Antibody substitutions against a bacterial DUF1667 protein

An arginine on a loop of this bacterial DUF1667 domain-containing protein offers an antibody a positive charge to pair with, a long side chain to lean on and a backbone to hydrogen bond with. All structures and binding outcomes here come from computation rather than measurement.

The target sequence: MSTRELTCVVCPGGCTIVVDVDNDETPVVTRIQGNNCPRGEAWARQEVENPMRTIASSVPVRGGDFPLVSVRTRRPIPLTKIREVMEEIRTLSLEAPVEIGSVVLASPAGCDTEVVATRRVKAAAPCAGA

The starting antibody Fv: VH: QVQLQESGPGLVKPSETLSLTCTVSGFDILYSILHWVRQAPGKGLEWLGVIINSGIAYYNTPFTSRLTISVDTSKNQFSLKLSSVTAADTAVYYCARSDFDAFDHWGQGTLVTVSS VL: EIVLTQSPDFQSVTPKEKVTITCRASQSVDSYLHWYQQKPDQSPKLLIKHATELQSGIPSRFSGSGSGTDFTLTINSLEAEDAATYYCQQDDSAPDTFGQGTKLEIK

Folding the sequences together gives this model.
């Protein structure tokens, strides 16, 4: 049994929400108080029971006008999966050109999402030997 | 809470190697894209290079022969070595993290003076 | 490498006024242009990323616009705390480069 305090981000009011849980490892919310609307309650439950995050990183690009491309998960992933997803991203290497929105990794760590490029990296001009 | 802190000698003699360490906290260096940027006194910002989570480093062209950026993931530290320094290398050196594309967190900076 | 040229180099401004700083890239950087604020003896602080995206925690009086080669940072109602040097930065093509800076002072 433990209590957590959150600041609600759903509405401009920024309510302080107090959440009681039955355990810390796989928390199930037993009580929510301090929210001013049902959306704050739903948000607090999600945040405590199954926190989700969009993550971003970079991947090396060979033959590009920039040596890196930024990537992100298209949809949020469970907080508990982040390290495994980052390890998979860490192993990637791409060839230029890279187009914005291209899928660089499908189903990272078994999650129902993709890792996609968030910028374009153009192919480098052939060595500029003037 | 994300924090970066530069450390190293404030004075380096000409022709020697400037060596700095950035210690990070509040994030795992394995998740991170880490940069070194410097600023000569009264001047603008100059990008030196980047190291990514795979351990690959990329350097600004003037520095490719003198600069090494490395990471120690077990200590949440990354470092800069700049060999054969001259007075032109006198600057405040910053370590910075990029999150997605821009430098969203910076260390406080450390002044390194190259002088006899 | 891409050269970023800021205008003006220096501006003395009155509180509550609208301030505009420009950054021109020597070639297109699409929207890969970012803005930083640096106060004396402090580290740079990210204000705007991707030309227009206000960073979390930055006051709404700051805004960014532009794409390609011409970019603008706007402070809609200047406050005394905004006295600082402002830098643009691109990461479309290696190496990353910064503008020369624009220093704002309060009259």
């Amino acid at each position: 049994m433990s209590t957590r305090e959150l600041t609600c981000v759903v509405c401009p009011g920024g309510c302080t929400i107090v959440v009681d849980v039955d355990n810390d490892e796989t928390p199930v919310v037993t009580r929510i108080q301090g929210n001013n609307c049902p959306r704050g309650e739903a948000w607090a439950r999600q945040e405590v029971e199954n926190p989700m995050r969009t993550i971003a990183s970079s991947v090396p690009v060979r033959g590009g006008d920039f040596p890196l491309v930024s990537v992100r998960t298209r949809r949020p992933i469970p907080l508990t999966k982040i390290r495994e997803v980052m390890e998979e991203i860490r192993t990637l290497s791409l060839e230029a050109p890279v187009e914005i929105g291209s899928v660089v990794l499908a189903s990272p760590a078994g999650c129902d999402t993709e890792v996609v490029a968030t910028r374009r990296v153009k192919a480098a001009a052939p060595c500029a030997g003037a | 809470q994300v924090q970066l802190q530069e450390s190293g000698p404030g004075l380096v003699k000409p022709s020697e190697t400037l060596s700095l360490t950035c210690t990070v906290s509040g994030f795992d260096i394995l998740y991170s894209i880490l940069h070194w940027v410097r600023q000569a006194p009264g001047k603008g910002l100059e990008w030196l290079g980047v190291i990514i989570n795979s351990g690959i480093a990329y350097y600004n062209t003037p520095f490719t022969s003198r600069l090494t950026i490395s990471v120690d993931t077990s200590k949440n530290q990354f470092s800069l070595k700049l060999s054969s320094v001259t007075a032109a290398d006198t600057a405040v050196y910053y370590c910075a993290r990029s999150d997605f594309d821009a430098f969203d967190h910076w260390g406080q900076g450390t002044l390194v003076t190259v002088s006899s | 490498e891409i050269v970023l040229t800021q205008s003006p180099d220096f501006q003395s401004v009155t509180p509550k006024e609208k301030v505009t700083i420009t950054c021109r890239a020597s070639q297109s950087v699409d929207s890969y242009l970012h803005w930083y604020q640096q106060k004396p003896d402090q580290s740079p602080k990210l204000l705007i990323k991707h030309a227009t995206e206000l960073q979390s925690g930055i006051p709404s009086r700051f805004s960014g616009s532009g794409s390609g080669t011409d970019f603008t940072l706007t402070i809609n109602s200047l406050e005394a705390e905004d006295a600082a040097t402002y830098y643009c930065q691109q990461d479309d093509s290696a190496p990353d480069t910064f503008g020369q800076g624009t220093k704002l002072e309060i009259k």

Numbering is sequential along each chain. Antibody residues are marked heavy or light, and the rest belong to the target. The arginine is R119, which starts out in a salt bridge with light D91, while light D30 and light D92 pair with R120 and K122. The light chain also meets loop residues D65 and F66. The heavy chain's contacts include P67 and L68 on that loop, S58 on a strand, and M86 and R90 on a helix. Each mutant is built on the best design so far and compared with it.

If the binder undergoes heavy L30K/light D30S, its complex with the target is predicted to form less readily. Beforehand, heavy L30 grazes R83 and R90, and light D30 forms a salt bridge with R120. The mutant cannot be placed reliably. Either a lysine near arginines or the loss of an acid could be responsible. The starting design stays.

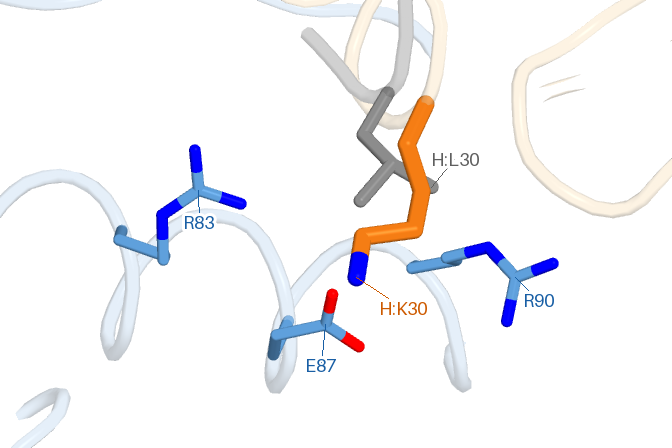
Heavy L30K, laid onto the earlier design's pose near R83, E87 and R90, with the old side chain gray, the new one orange and target residues blue. Throughout, dashed lines are the polar contacts of just the one model drawn; the text counts only contacts that most of the models share.

Looking at light D96I, the predicted binding verdict is favorable. In CDR-L3, the aspartate hardly reaches F66, whereas isoleucine rests against it. A hydrocarbon probably suits this aromatic ring better than a charged group that prefers water. This mutant becomes the best design so far.

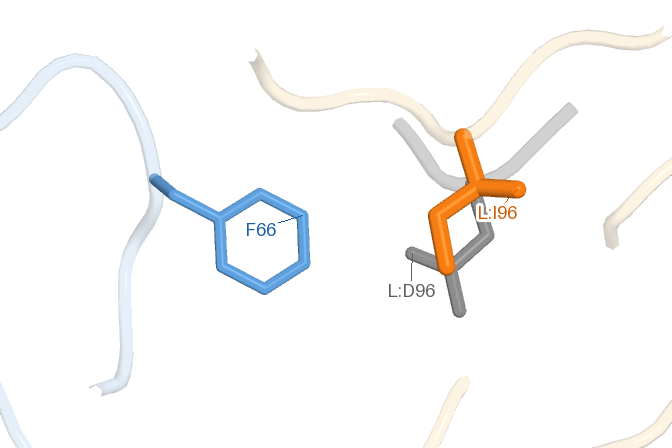
Light D96I beside target F66.

In terms of modelled binding, the heavy Y31I/Y58W variant is essentially unchanged. In CDR-H1, isoleucine keeps the tyrosine's contact with M86 but loses I82. In CDR-H2, tryptophan adds P60 to the existing contacts with P67 and L68. Gains and losses may offset each other, and neither substitution is kept.

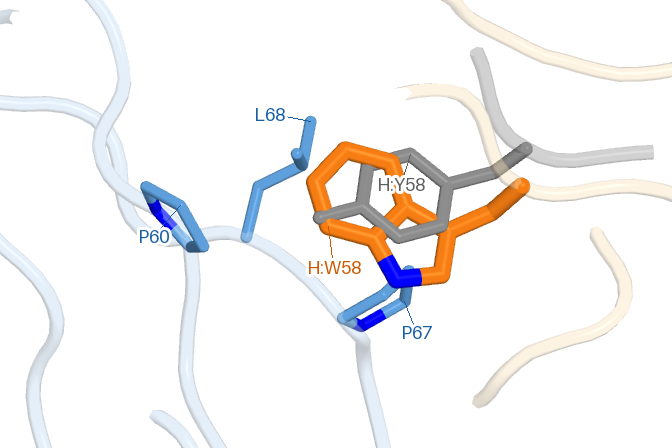
Heavy Y58W with target P60, P67 and L68.

The heavy S54V variant's predicted binding parallels that of the best design so far. Serine and valine both merely brush R90 from CDR-H2, so the added hydrophobic surface probably has little to cover. Neighboring heavy N53 now lies against R90 but loses its hydrogen bonds to S57 and R90. The serine stays.

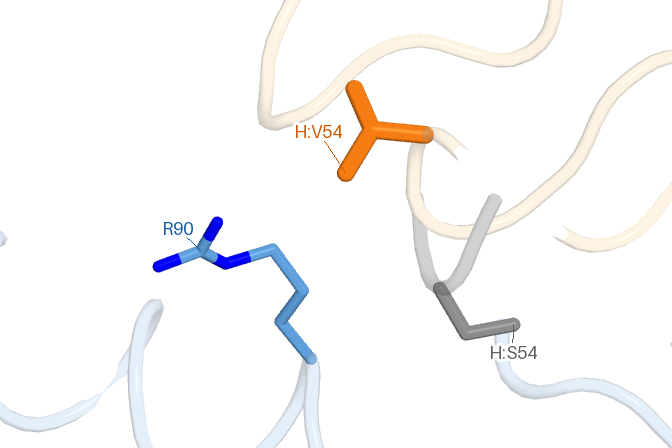
Heavy S54V near target R90, with the old binder laid onto the new pose.

For heavy Y31F against the best design so far, the computed result is about equivalent. Phenylalanine sits against I82 and M86 just as tyrosine does, suggesting that the ring serves these hydrophobic residues without help from the hydroxyl. The substitution is set aside.

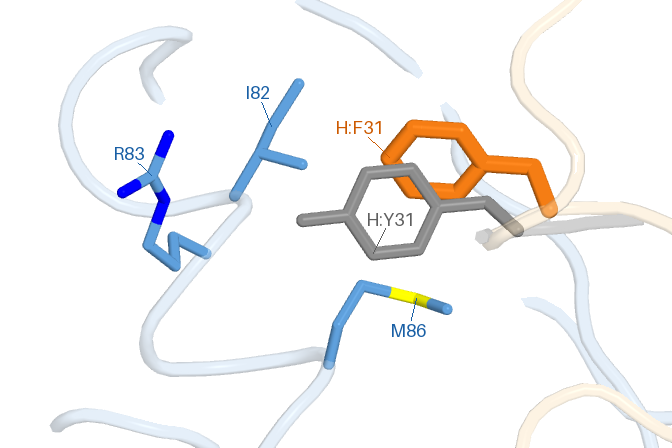
Heavy Y31F with target I82, R83 and M86.

The light D92L/I96L mutant is expected to bind the target far less avidly than the best design so far. Before the change, light D92 pairs with K122, despite lying near the similarly charged D65, and light I96 contacts F66. The mutant has no dependable pose. Removing the charge, reshaping the side chain at F66 or both could explain the drop, and the pair is discarded.

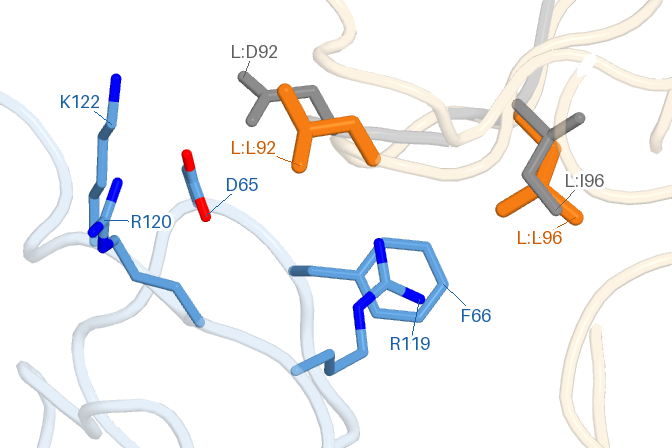
Light D92L/I96L with target D65, F66, R119, R120 and K122.

If the binder takes on heavy I33Y, the complex is predicted to form less readily. Isoleucine in this CDR-H1 position rests on S58. Tyrosine keeps that contact, hydrogen bonds to the S58 backbone and reaches L68. However, heavy I52 leaves S58, and heavy N53 loses its hydrogen bonds to S57 and R90. The larger ring may gain its contacts at its neighbors' expense, and isoleucine is retained.

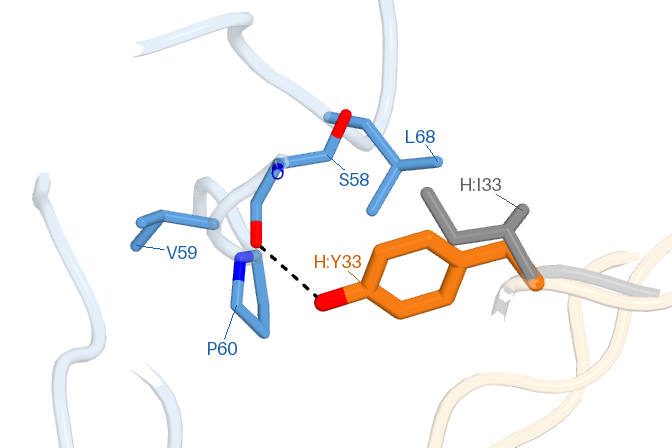
Heavy I33Y near target S58, V59, P60 and L68, with the old binder laid onto the new pose.

For heavy F100D, the computed verdict on binding is favorable. This CDR-H3 phenylalanine contacts A56, R72 and T118 in the starting design, but has no consistent partner in the best design so far. Aspartate lightly touches S70 and T118, while heavy V50 gains contact with L68 and light D91 with F66. A small polar group plausibly suits the hydroxyl-bearing S70 and T118 better than an idle ring does. The substitution is carried forward with light D96I.

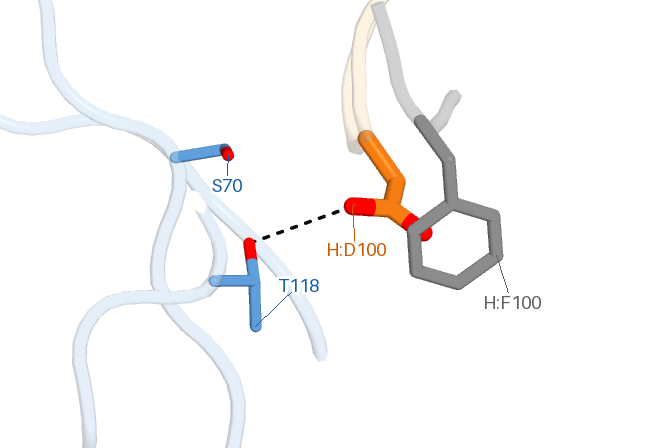
Heavy F100D with target S70 and T118.

Binding-wise, the light S93E variant is predicted to be about unchanged. Both side chains lie against D65 from CDR-L3, but glutamate brings a negative charge close to that acid. The contacts do not show why this is tolerated. Serine remains.

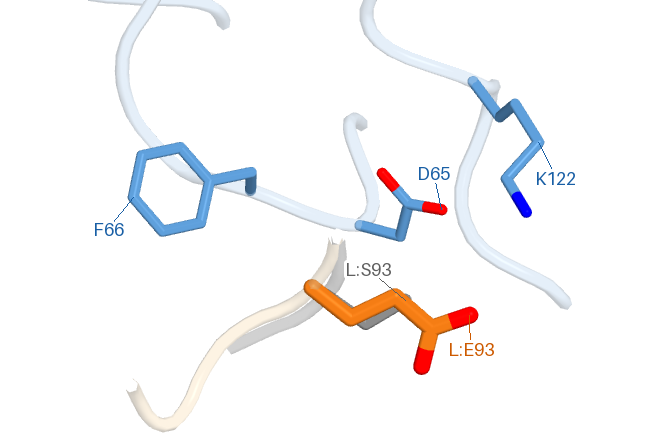
Light S93E with target D65, F66 and K122.

The modelled binding of heavy I52L/light D91T roughly matches that of the best design so far. Leucine covers P60 and L68 as isoleucine does, a conservative exchange in CDR-H2. In CDR-L3, threonine gives up the salt bridge to R119 but preserves the backbone hydrogen bond to it and the contact with F66. Heavy D100 gains a hydrogen bond to S70, which may compensate. The pair is not adopted.

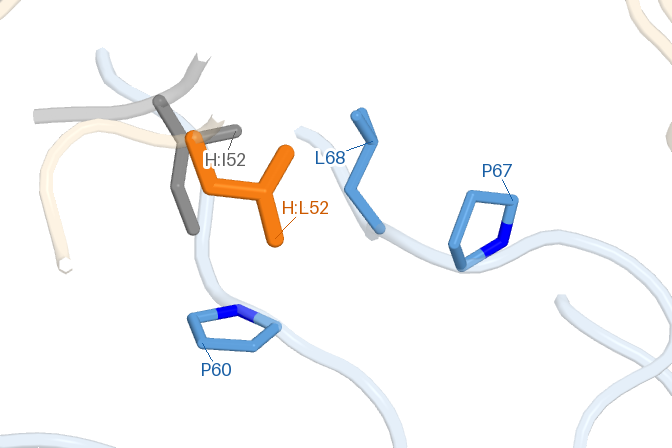
Heavy I52L with target P60, P67 and L68.

Comparing light D30E with the best design so far gives a prediction of similar binding. The longer acid in CDR-L1 retains the salt bridge to R120 and also reaches K122, but light Y32 loses its packing against R120. An added charge pair need not be a net gain, perhaps because water competes for surface charges. Aspartate stays.

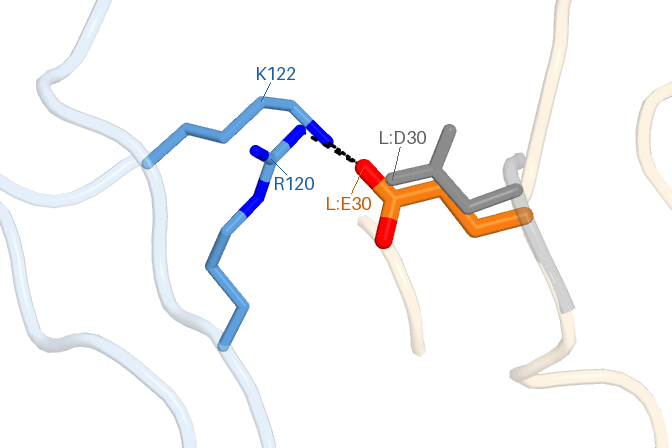
Light D30E with target R120 and K122.

The light D92I mutant is expected to bind less avidly than the best design so far. Here the aspartate forms salt bridges with R120 and K122, whereas isoleucine offers only a backbone hydrogen bond to R119. Light D91 also loses its salt bridge to R119, and light Y32 its packing against R120. This single substitution suggests that the basic loop favors an acid here, which may partly explain the light D92L/I96L result. It is not kept.

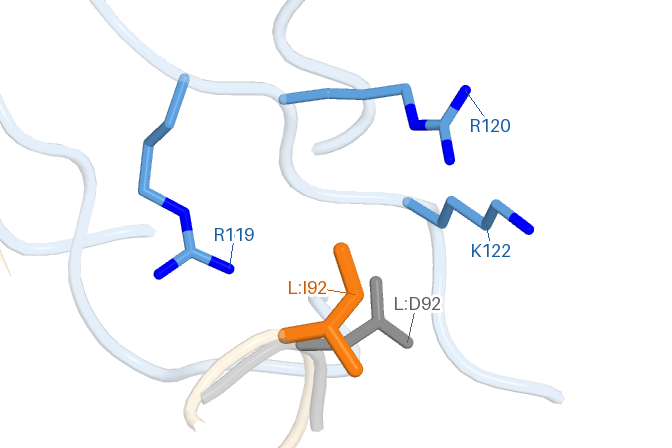
Light D92I with target R119, R120 and K122.

If the binder undergoes heavy S54A/light D91T, its complex is predicted to form more readily. Alanine gives up the serine's faint contact with R90. Threonine again keeps the F66 contact and the backbone hydrogen bond to R119 without the salt bridge. Elsewhere, heavy I33 reaches L68, heavy D100 hydrogen bonds to S70, and heavy N53 switches its hydrogen bond from S57 to the S58 backbone, although light D92 lets go of K122. The benefit may come from this wider resettling, and neither substitution can be credited alone. Both are carried forward.

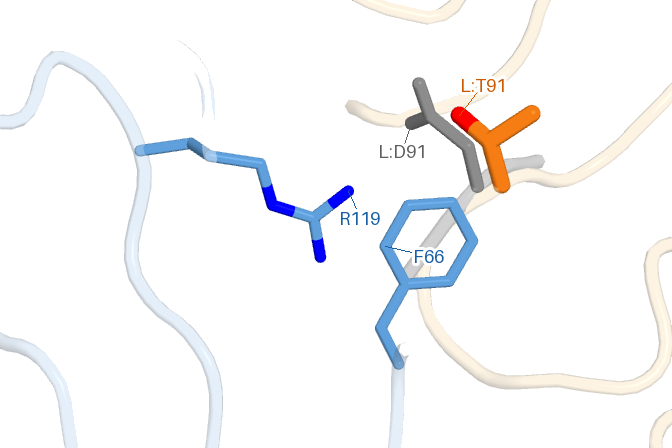
Light D91T with target F66 and R119.

Looking at heavy L30E/Y31F, the predicted binding verdict is neutral. Glutamate lies against R90 as leucine does and adds a backbone hydrogen bond to it, but sits near the negative E87. Phenylalanine loses the hydrogen bond that tyrosine now makes to E87, while contacting R83, M86, E87 and R90. These effects may cancel, and the pair is left out.

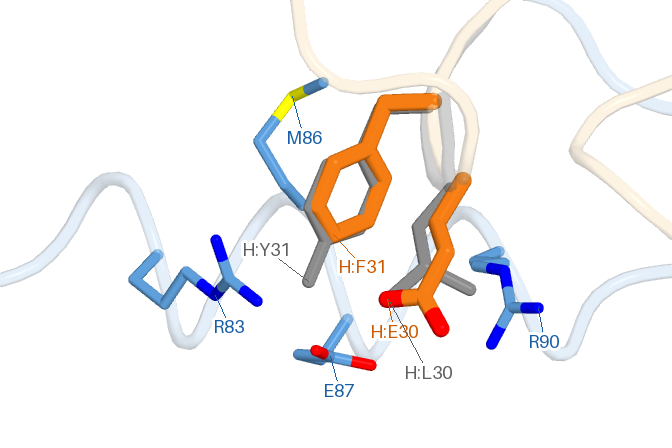
Heavy L30E/Y31F with target R83, M86, E87 and R90.

The best design overall carries heavy S54A/F100D and light D91T/D96I. It is predicted to bind far better than the start, with moderate confidence in its modelled interface.

Its sequence: VH: QVQLQESGPGLVKPSETLSLTCTVSGFDILYSILHWVRQAPGKGLEWLGVIINAGIAYYNTPFTSRLTISVDTSKNQFSLKLSSVTAADTAVYYCARSDDDAFDHWGQGTLVTVSS VL: EIVLTQSPDFQSVTPKEKVTITCRASQSVDSYLHWYQQKPDQSPKLLIKHATELQSGIPSRFSGSGSGTDFTLTINSLEAEDAATYYCQQTDSAPITFGQGTKLEIK

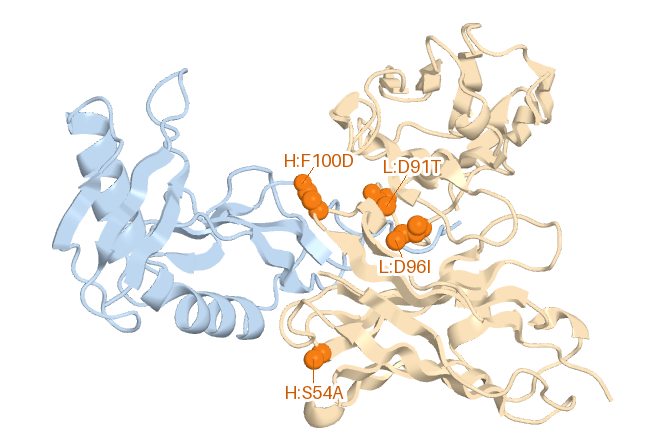
The whole final complex, with the target pale blue, the binder pale orange and the side chains that differ from the start as orange spheres.

The predictions favor a light chain that is hydrophobic toward F66 and acidic toward the basic loop. That means isoleucine at light 96, aspartate at light 92 and either acid at light 30, with light Y32 lying along R119 and R120. Light 91 can be threonine, favored together with alanine at heavy 54, in a design where heavy D101 supplies a salt bridge to R119.

On the heavy chain, they favor a small polar residue, here aspartate, at position 100 near S70. Aliphatic side chains at heavy 33 and 52 and an aromatic one at heavy 58 cover S58, P60, P67 and L68, while heavy N53 hydrogen bonds to the strand. Heavy 31 meets M86 about equally well with tyrosine or phenylalanine. The predictions argue against a bulky ring at heavy 33, a hydrophobic residue at light 92, aspartate at light 96, and lysine at heavy 30 combined with loss of the acid at light 30.